Mutating a minibinder against beta-lactamase-like protein 2

Our target was beta-lactamase-like protein 2, from an arthropod.

Target sequence: MSAKIPSVSQLSSRIIRVLGMNPGPMTLQGTNSYILGTGKRRLLLDTGEPDHLEYVNNLKQVLSKESISLEHIVLSHWHRDHVGGLQDIYKHINPDDATIWKHKGTDPESQSTDFMPENKTLQTLSDGQVLTVEGATLRCVYYGVIFIVIINSTLK

Starting minibinder: MTYKEKLIELFKKVLREEMGIENLTVERSPDKDVSQEDVENVIGDVEPDEVNVYLSYKGLPLTFIFKKN

Modelled complex:
């Protein structure tokens, strides 16, 4: 087993990992979530598990410290420890101008959107869809799992 | 072929097909053998000389580094 994973890690100039603070047999040291980009408006990949206020507070602190907000929230798949924190994020952070995306190629075991905040619409992330934030052009593709490929800010 | 080796080939395939990036060699990979079925998401971070691949593997954050030749 690796050493203890920090709750917030800067992996590169444009990737911050925020640990879900939900350790357990299926999550090990906690679900990974990521903030992508370098500017004021960033993309959040995954939202952790419900009822983990420490995660939400860590996320909120990163957003405040960096003076950033969320342009996009991307849900990689339907598992509770990846979609489940979304309502808590809206309750405590309220990123009300973010677009919420999910790829339909992820396992659609449930057609339920119970994980969604009130009065928000879940957008379908198309295979090969490009999302842009400052410092990152992101191509989102599905190959049995969602891949987000980050390139320069200029799309070709 | 190990699961990790199959996953490396998948990363190369995705980078080639979606981004036109070829001639990659693995510089660093996790010690743990890694099956695609346990990977939850993948971020490929493309830089001028390398591609850093970060994956969530049942809550473990694992990293692969590919060098561009």
């Amino acid at each position: 087993m690796s050493a203890k994973i920090p709750s917030v890690s800067q992996l590169s100039s444009r990737i911050i990992r925020v640990l879900g603070m939900n350790p357990g047999p299926m999550t090990l040291q906690g679900t990974n979530s990521y903030i992508l980009g370098t500017g004021k408006r960033r993309l959040l990949l995954d939202t952790g598990e419900p009822d983990h206020l420490e995660y939400v507070n860590n996320l909120k602190q990163v957003l405040s410290k960096e003076s950033i907000s969320l342009e996009h929230i991307v849900l990689s798949h339907w598992h509770r420890d990846h979609v489940g924190g979304l309502q808590d994020i809206y309750k405590h952070i309220n990123p009300d101008d973010a677009t919420i995306w999910k790829h339909k190629g992820t396992d659609p075991e449930s057609q339920s959107t119970d994980f969604m905040p009130e009065n928000k619409t879940l957008q379908t992330l198309s295979d090969g869809q490009v999302l842009t934030v400052e410092g990152a052009t992101l191509r989102c593709v599905y190959y049995g799992v969602i891949f987000i490929v980050i390139i320069n800010s200029t799309l070709k | 072929m190990t699961y990790k080796e199959k996953l490396i080939e998948l990363f190369k395939k995705v980078l080639r097909e979606e981004m036109g990036i070829e001639n990659l060699t693995v510089e660093r990979s996790p010690d743990k053998d890694v099956s695609q079925e346990d990977v939850e998401n993948v971020i490929g971070d493309v830089e001028p000389d390398e591609v850093n691949v970060y994956l969530s593997y049942k809550g473990l954050p694992l990293t692969f580094i590919f060098k561009k030749n």

Every structure and binding effect described here is a computational prediction, not a measurement.

Round 1 paired F11A with L55I. On the binder's first helix, F11 had rested against target F147, while L55, in the third strand, had no lasting contact. The variant scored below the baseline, our starting design. Neither new residue engaged the target, and binder L10 and V14 also left F147, so removing the ring may have loosened a hydrophobic cluster.

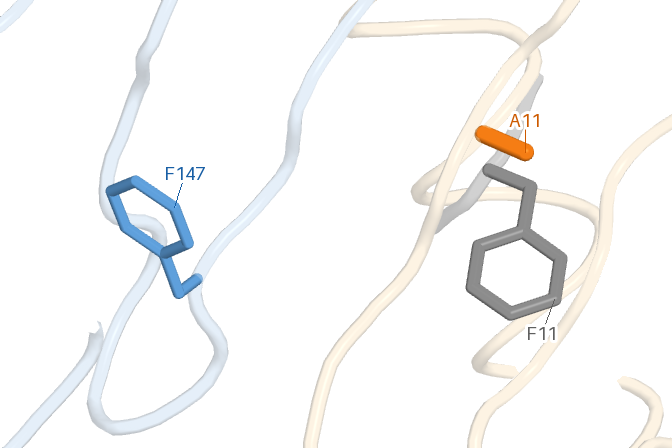
F11A beside target F147, with the old side chain gray, the new one orange and target residues blue. Throughout, dashed lines are the polar contacts of just the one model drawn; the text counts only contacts that most of the models share.

Round 2 tried F11M and G59M, replacing that same ring and a loop glycine that grazed target T27, G30 and N32. This too scored below the baseline. Binder M11 kept target F147 and M59 reached target L28, but the binder shifted and lost hydrogen bonds to target Y143 and D46, perhaps outweighing the new contact.

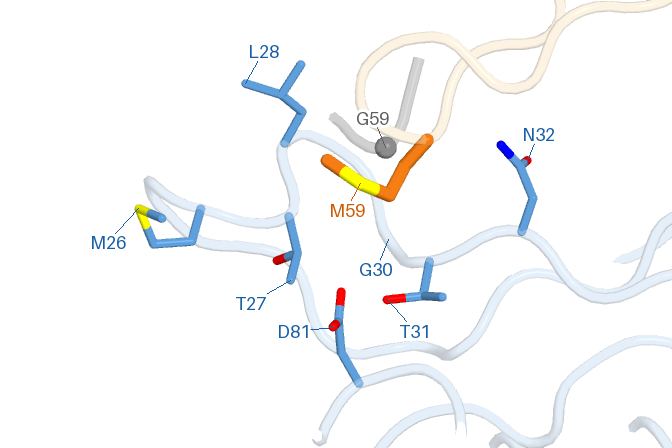
G59M near target T27, L28, G30 and N32.

Round 3 brought V42T and L60Y. In the binder's second strand, V42 made backbone hydrogen bonds with target I146 and I148 and touched F147; binder L60, in the fourth strand, met target L28. The pair scored far below the baseline, and the complex could not be modelled reliably. A hydroxyl might suit that greasy strand poorly, but this is conjecture.

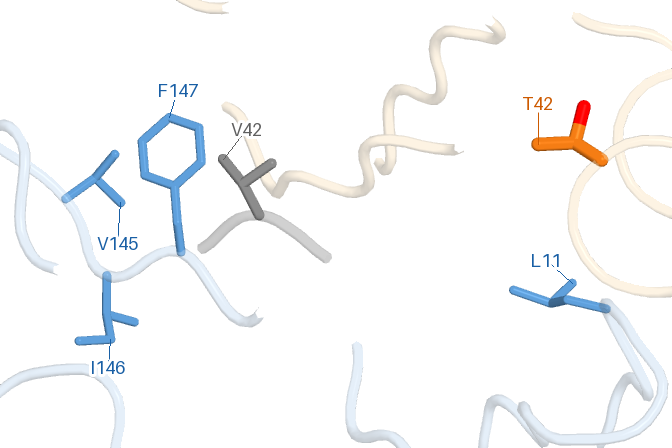
V42T laid onto the earlier pose, near target I146 and F147.

In round 4 came M19F and Y54E. The binder's helical M19 had touched target R139, V149 and I151, and its third-strand Y54 lay against target L11 and I15. The result scored level with the baseline, which stayed. Binder F19 met target R139 and I150, while E54 formed a salt bridge with target R17 and a hydrogen bond with Y34. Those gains may have offset the helix leaving target F147.

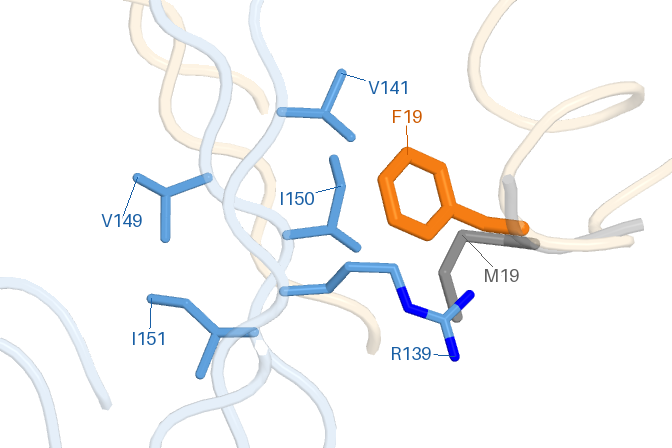
M19F among target R139, V149, I150 and I151.

Round 5 combined M19E, E40P and D45E. Besides M19 near target R139, this changed loop residue E40, which hydrogen-bonded to target H82 and touched H77 but sat near the like-charged D81. Binder D45, in the second strand, engaged target S12, R14 and I15.

The trio scored above the baseline and replaced it. Binder E19 formed a salt bridge with target R139 and a hydrogen bond with N152, P40 rested on target H82, and E45 kept its predecessor's partners. The pose moved too, with the second strand pairing one residue further along the target's. Better charge matching is a plausible reason, though no mutation can be credited alone.

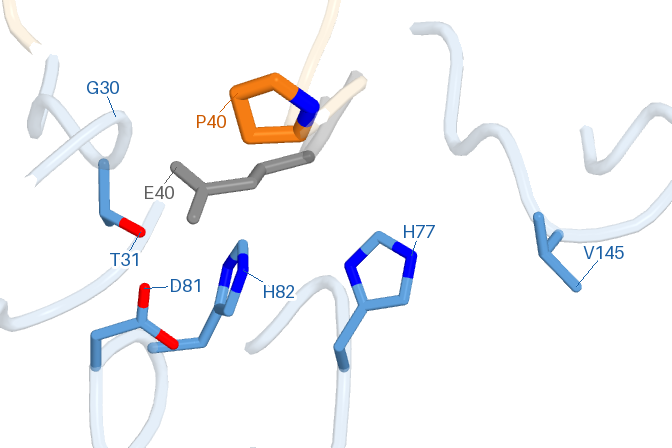
E40P near target H77, D81 and H82.

Round 6 shortened neighboring helix glutamates with E18D and E19D. E18 had hydrogen-bonded to target Y143 and touched V141 and I150; E19 had engaged target R139, I150 and N152. The variant scored far below the baseline. Both aspartates paired with target R139 in a shifted pose, giving up the bonds to Y143 and N152. Apparently reach mattered as well as charge.

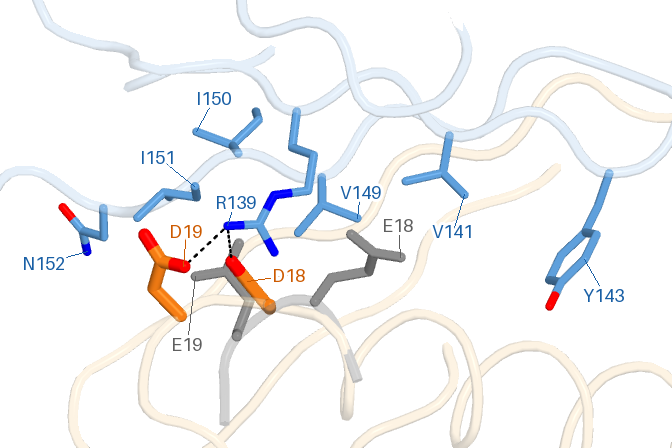
E18D and E19D near target R139, Y143 and N152.

Round 7 made E18M, V42F and S56H. Binder E18 bonded to target Y143, V42 now paired with target F147 and V149, and third-strand S56 hydrogen-bonded to target N32. Together they scored below the baseline. Binder M18 turned to target R139 and V141, F42 paired with target I148 instead, and H56 touched target N32 without bonding. Lost hydrogen bonds and altered strand pairing could each have contributed.

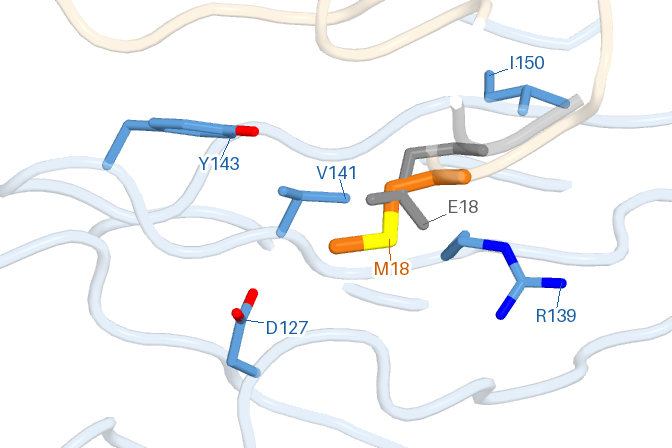
E18M near target R139, V141 and Y143.

For round 8 the mutations were Y3F, where the helix just brushed target I146, and E18D, at the glutamate bonded to target Y143. Again the design scored below the baseline. Binder F3 had no regular partner, and D18 touched only target R139. Every replacement of E18 had lost Y143, suggesting that this bond was valuable.

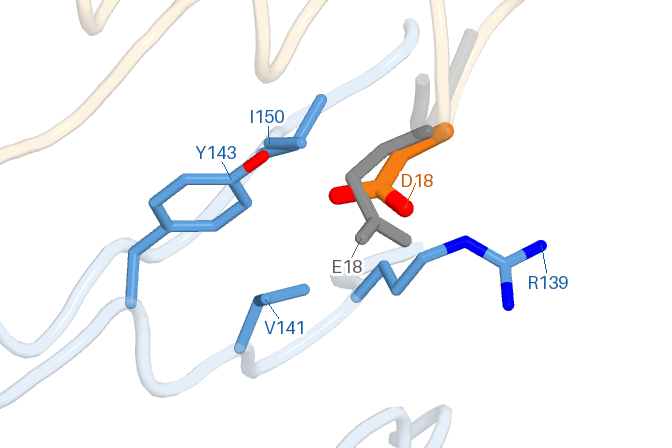
E18D near target R139, V141, Y143 and I150.

Round 9 introduced V42H and L55Y. Binder V42 lay against target I148 within the strand pairing, and L55 only skimmed target Y34. They scored far below the baseline, with no dependable placement of the binder. That left no contacts to interpret, although the result echoed the earlier polar substitution at position 42.

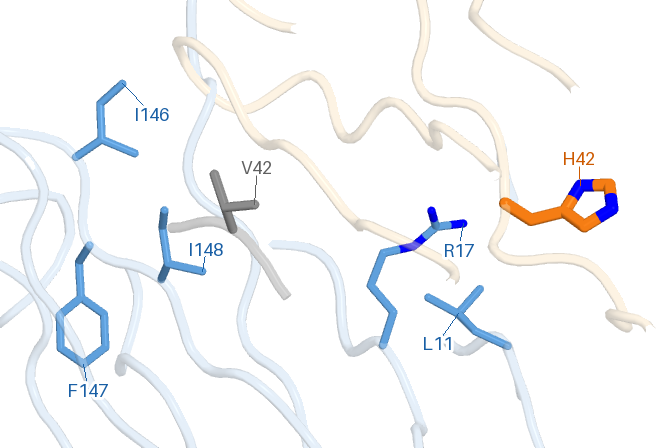
V42H laid onto the earlier pose, near target I146, F147 and I148.

Round 10 tested G44I and L60M. Second-strand G44 offered only backbone hydrogen bonds, to target V149 and I151, while L60 by now merely grazed target I5. This pair scored above the baseline and was carried forward. Binder I44 kept those bonds and nestled against target I148 and I150, M60 touched target M1, and binder V46 extended the pairing to target S153. Isoleucine favors strands and covers hydrophobic surface that glycine cannot, which probably helped, though it was not tested alone.

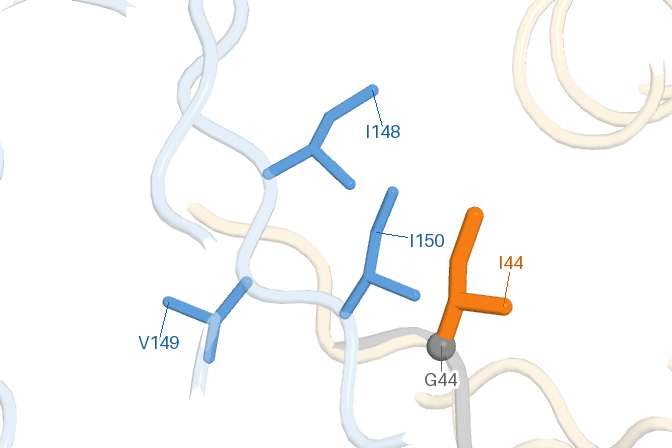
G44I alongside target I148, V149 and I150.

Round 11 brought L10F, E47L and L55Q. The binder's helical L10 touched target Y143, its loop residue E47 made a salt bridge with target R14 and a hydrogen bond with S153, and L55 hardly reached target Y34. The combination scored below the baseline. Binder F10 added target I146 and I148, but L47 lost both polar links and Q55 found no partner. The extra packing may not have repaid those losses.

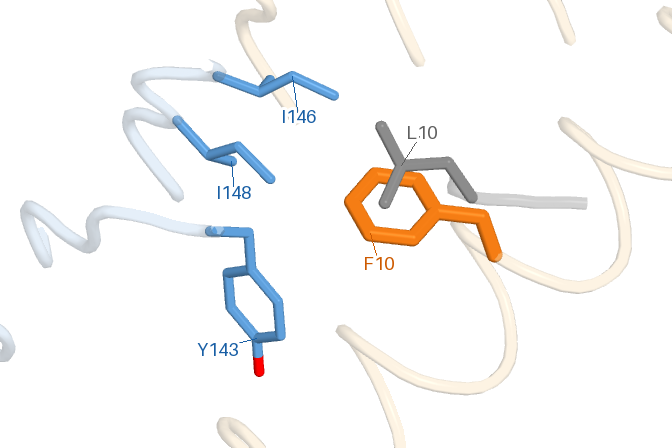
L10F near target Y143, I146 and I148.

In round 12, V42M and I43F changed adjacent strand residues, which had touched target I148 on one face and target Y34 and L45 on the other. The design scored far below the baseline. Yet binder M42 preserved the pairing, and F43 added target I15, L36 and V149. These contacts do not explain the drop; crowding is one possibility.

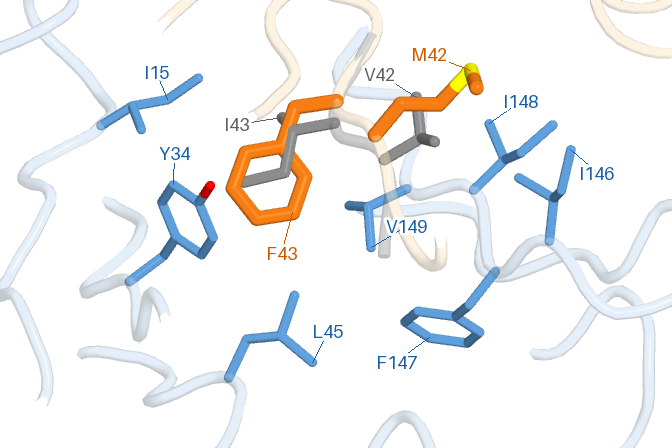
I43F and V42M among target I15, Y34, L45, I148 and V149.

Round 13 applied L10W and E19M to the helix, where L10 met target Y143 and E19 held the salt bridge to target R139. These scored far below the baseline. Binder W10 spread onto target I146 and I148, while M19 touched target I150 and N152 but lost R139. Either the missing charge or the bulky ring could have been responsible.

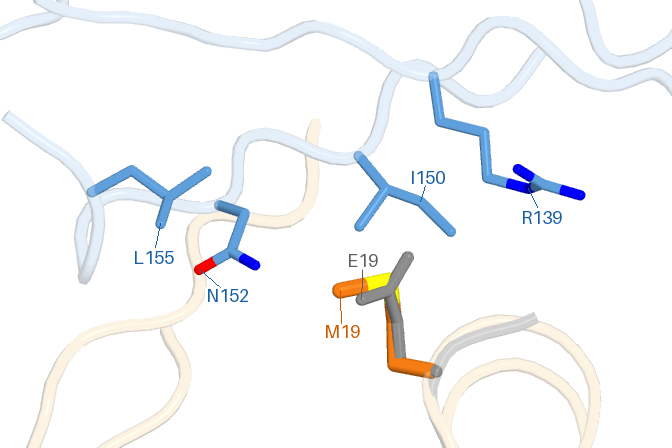
E19M near target R139, I150 and N152.

Round 14 made Y3Q and Y54D, replacing one tyrosine at the fringe of target I146 and another against target L11 and I15. The variant scored about even with the baseline and was not kept. Binder Q3 made no lasting contact. D54, like the earlier glutamate, bonded to target R17 and Y34, but binder E47 lost its salt bridge to target R14, so the changes may have cancelled.

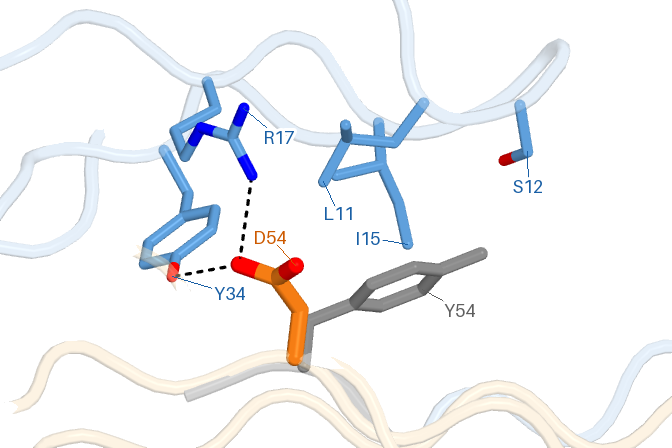
Y54D among target L11, I15, R17 and Y34.

Round 15 paired V14R with S56N. Helix residue V14 sat against target Y143 and I148, and S56 hydrogen-bonded to target N32. The outcome was a design that scored far below the baseline. Binder N56 kept its bond, but R14 on the binder lost target I148, and binder E17 lost its bond to target Y143. A long, charged side chain probably suited this hydrophobic patch poorly.

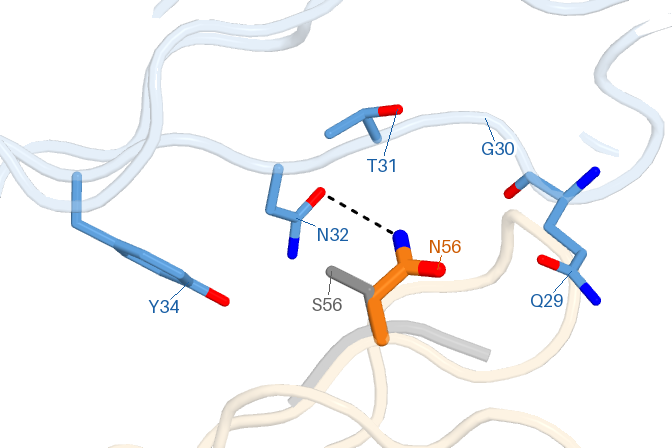
S56N near target T31, N32 and Y34.

Round 16 combined I43M, E45Y and E47V. Binder I43 touched target Y34 and L45, while both glutamates formed salt bridges with target R14. The three scored below the baseline. Binder M43 and Y45 made broad contacts, both reaching target I15 and I151, but V47 scarcely met the target. Leaving target R14 without either acid seems a likely cost.

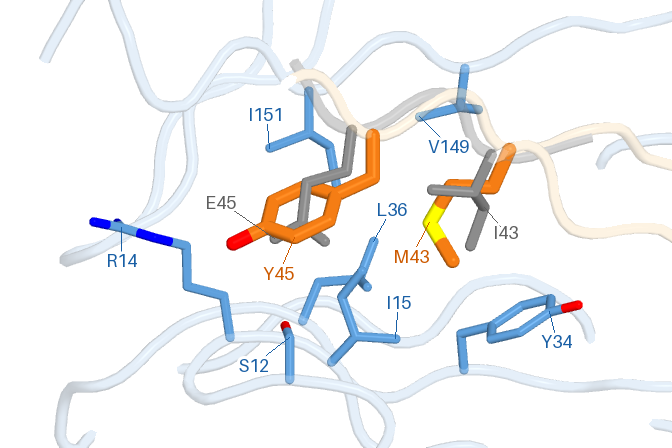
E45Y and I43M near target R14, I15, Y34 and I151.

Round 17 tried K13E, where the helix touched target Y143, and P40V, where the loop touched target H82. The design scored much the same as the baseline, which remained. Binder V40 added target H77 and a backbone bond to F147, while E13 drew back from target Y143 and E17 lost its bond there, perhaps an even trade.

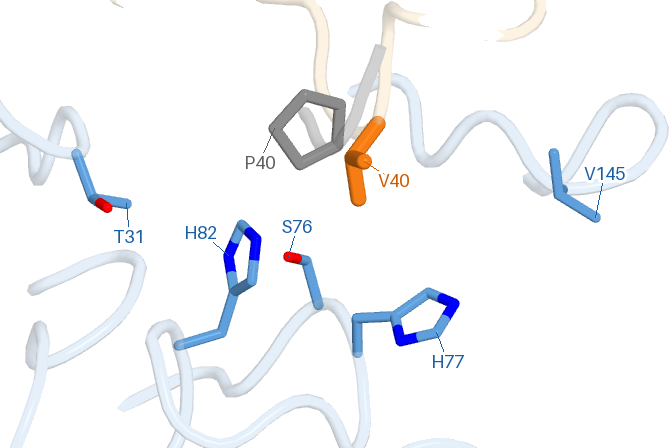
P40V near target H77 and H82.

In round 18 we had Y3H and S35D. Binder Y3 only brushed target I146, and loop residue S35 had no regular contact. The pair scored above the baseline and took its place. Neither new side chain held onto the target, so direct contacts do not explain the gain. Elsewhere, binder P40 gained a backbone bond to target F147, hinting at an indirect effect.

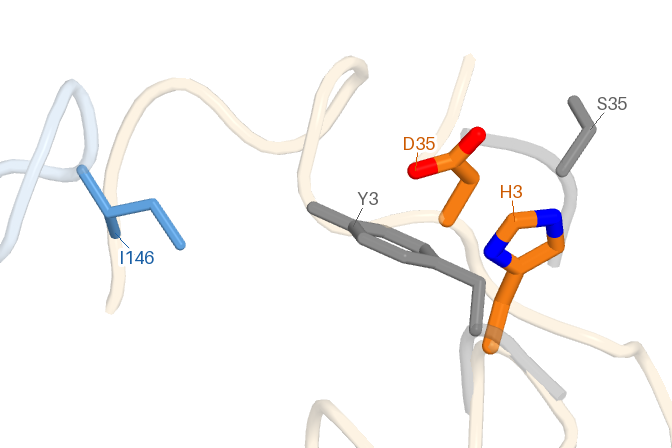
Y3H and S35D, with target I146.

Round 19 made P40K and I44M. Binder P40 touched target H82 and paired with F147, and I44 lay against target I148 and I150. This scored on a par with the baseline and was not adopted. Binder K40 traded the backbone bond for a salt bridge with target D81, while M44 kept isoleucine's contacts, suggesting some tolerance at both positions.

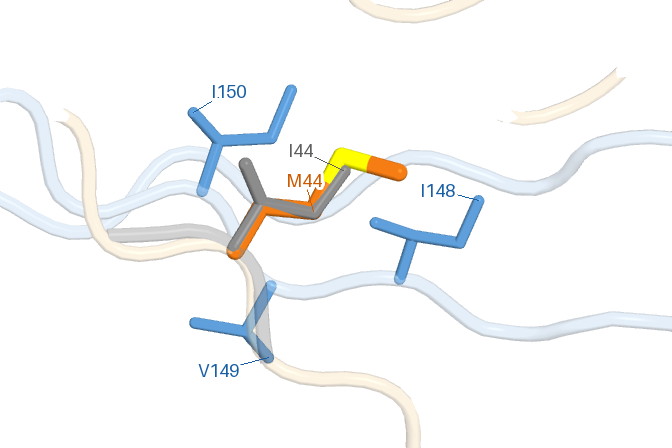
I44M alongside target I148, V149 and I150.

The best design was therefore the one from round 18, carrying Y3H, M19E, S35D, E40P, G44I, D45E and L60M. It scored far above the start, with a confidently predicted interface.

Final sequence: MTHKEKLIELFKKVLREEEGIENLTVERSPDKDVDQEDVPNVIIEVEPDEVNVYLSYKGMPLTFIFKKN

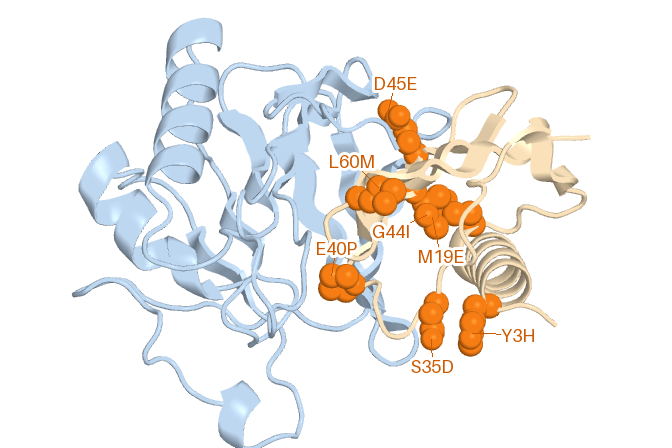
The final complex, with the target pale blue, the binder pale orange and side chains that differ from the start as orange spheres.

So what does this target want? The predictions favor a binder strand, roughly positions 40 to 46, paired with the target's backbone from F147 to S153. They favor valine at binder position 42, isoleucine at 43, and isoleucine or perhaps methionine at 44, covering target I148 and I150. On the helix, they favor modest hydrophobic residues at 10 and 14 against target Y143.

Around that core, the predictions favor glutamates: binder E18 reaching target Y143, E19 meeting target R139, and E45 and E47 facing target R14. Binder positions 3, 40 and 54 appear more forgiving.

Since mutations came in groups, these preferences remain inferences. They argue against polar or bulky residues at binder position 42, large rings at 10, arginine at 14, and shortening or neutralizing those glutamates merely to gain other contacts.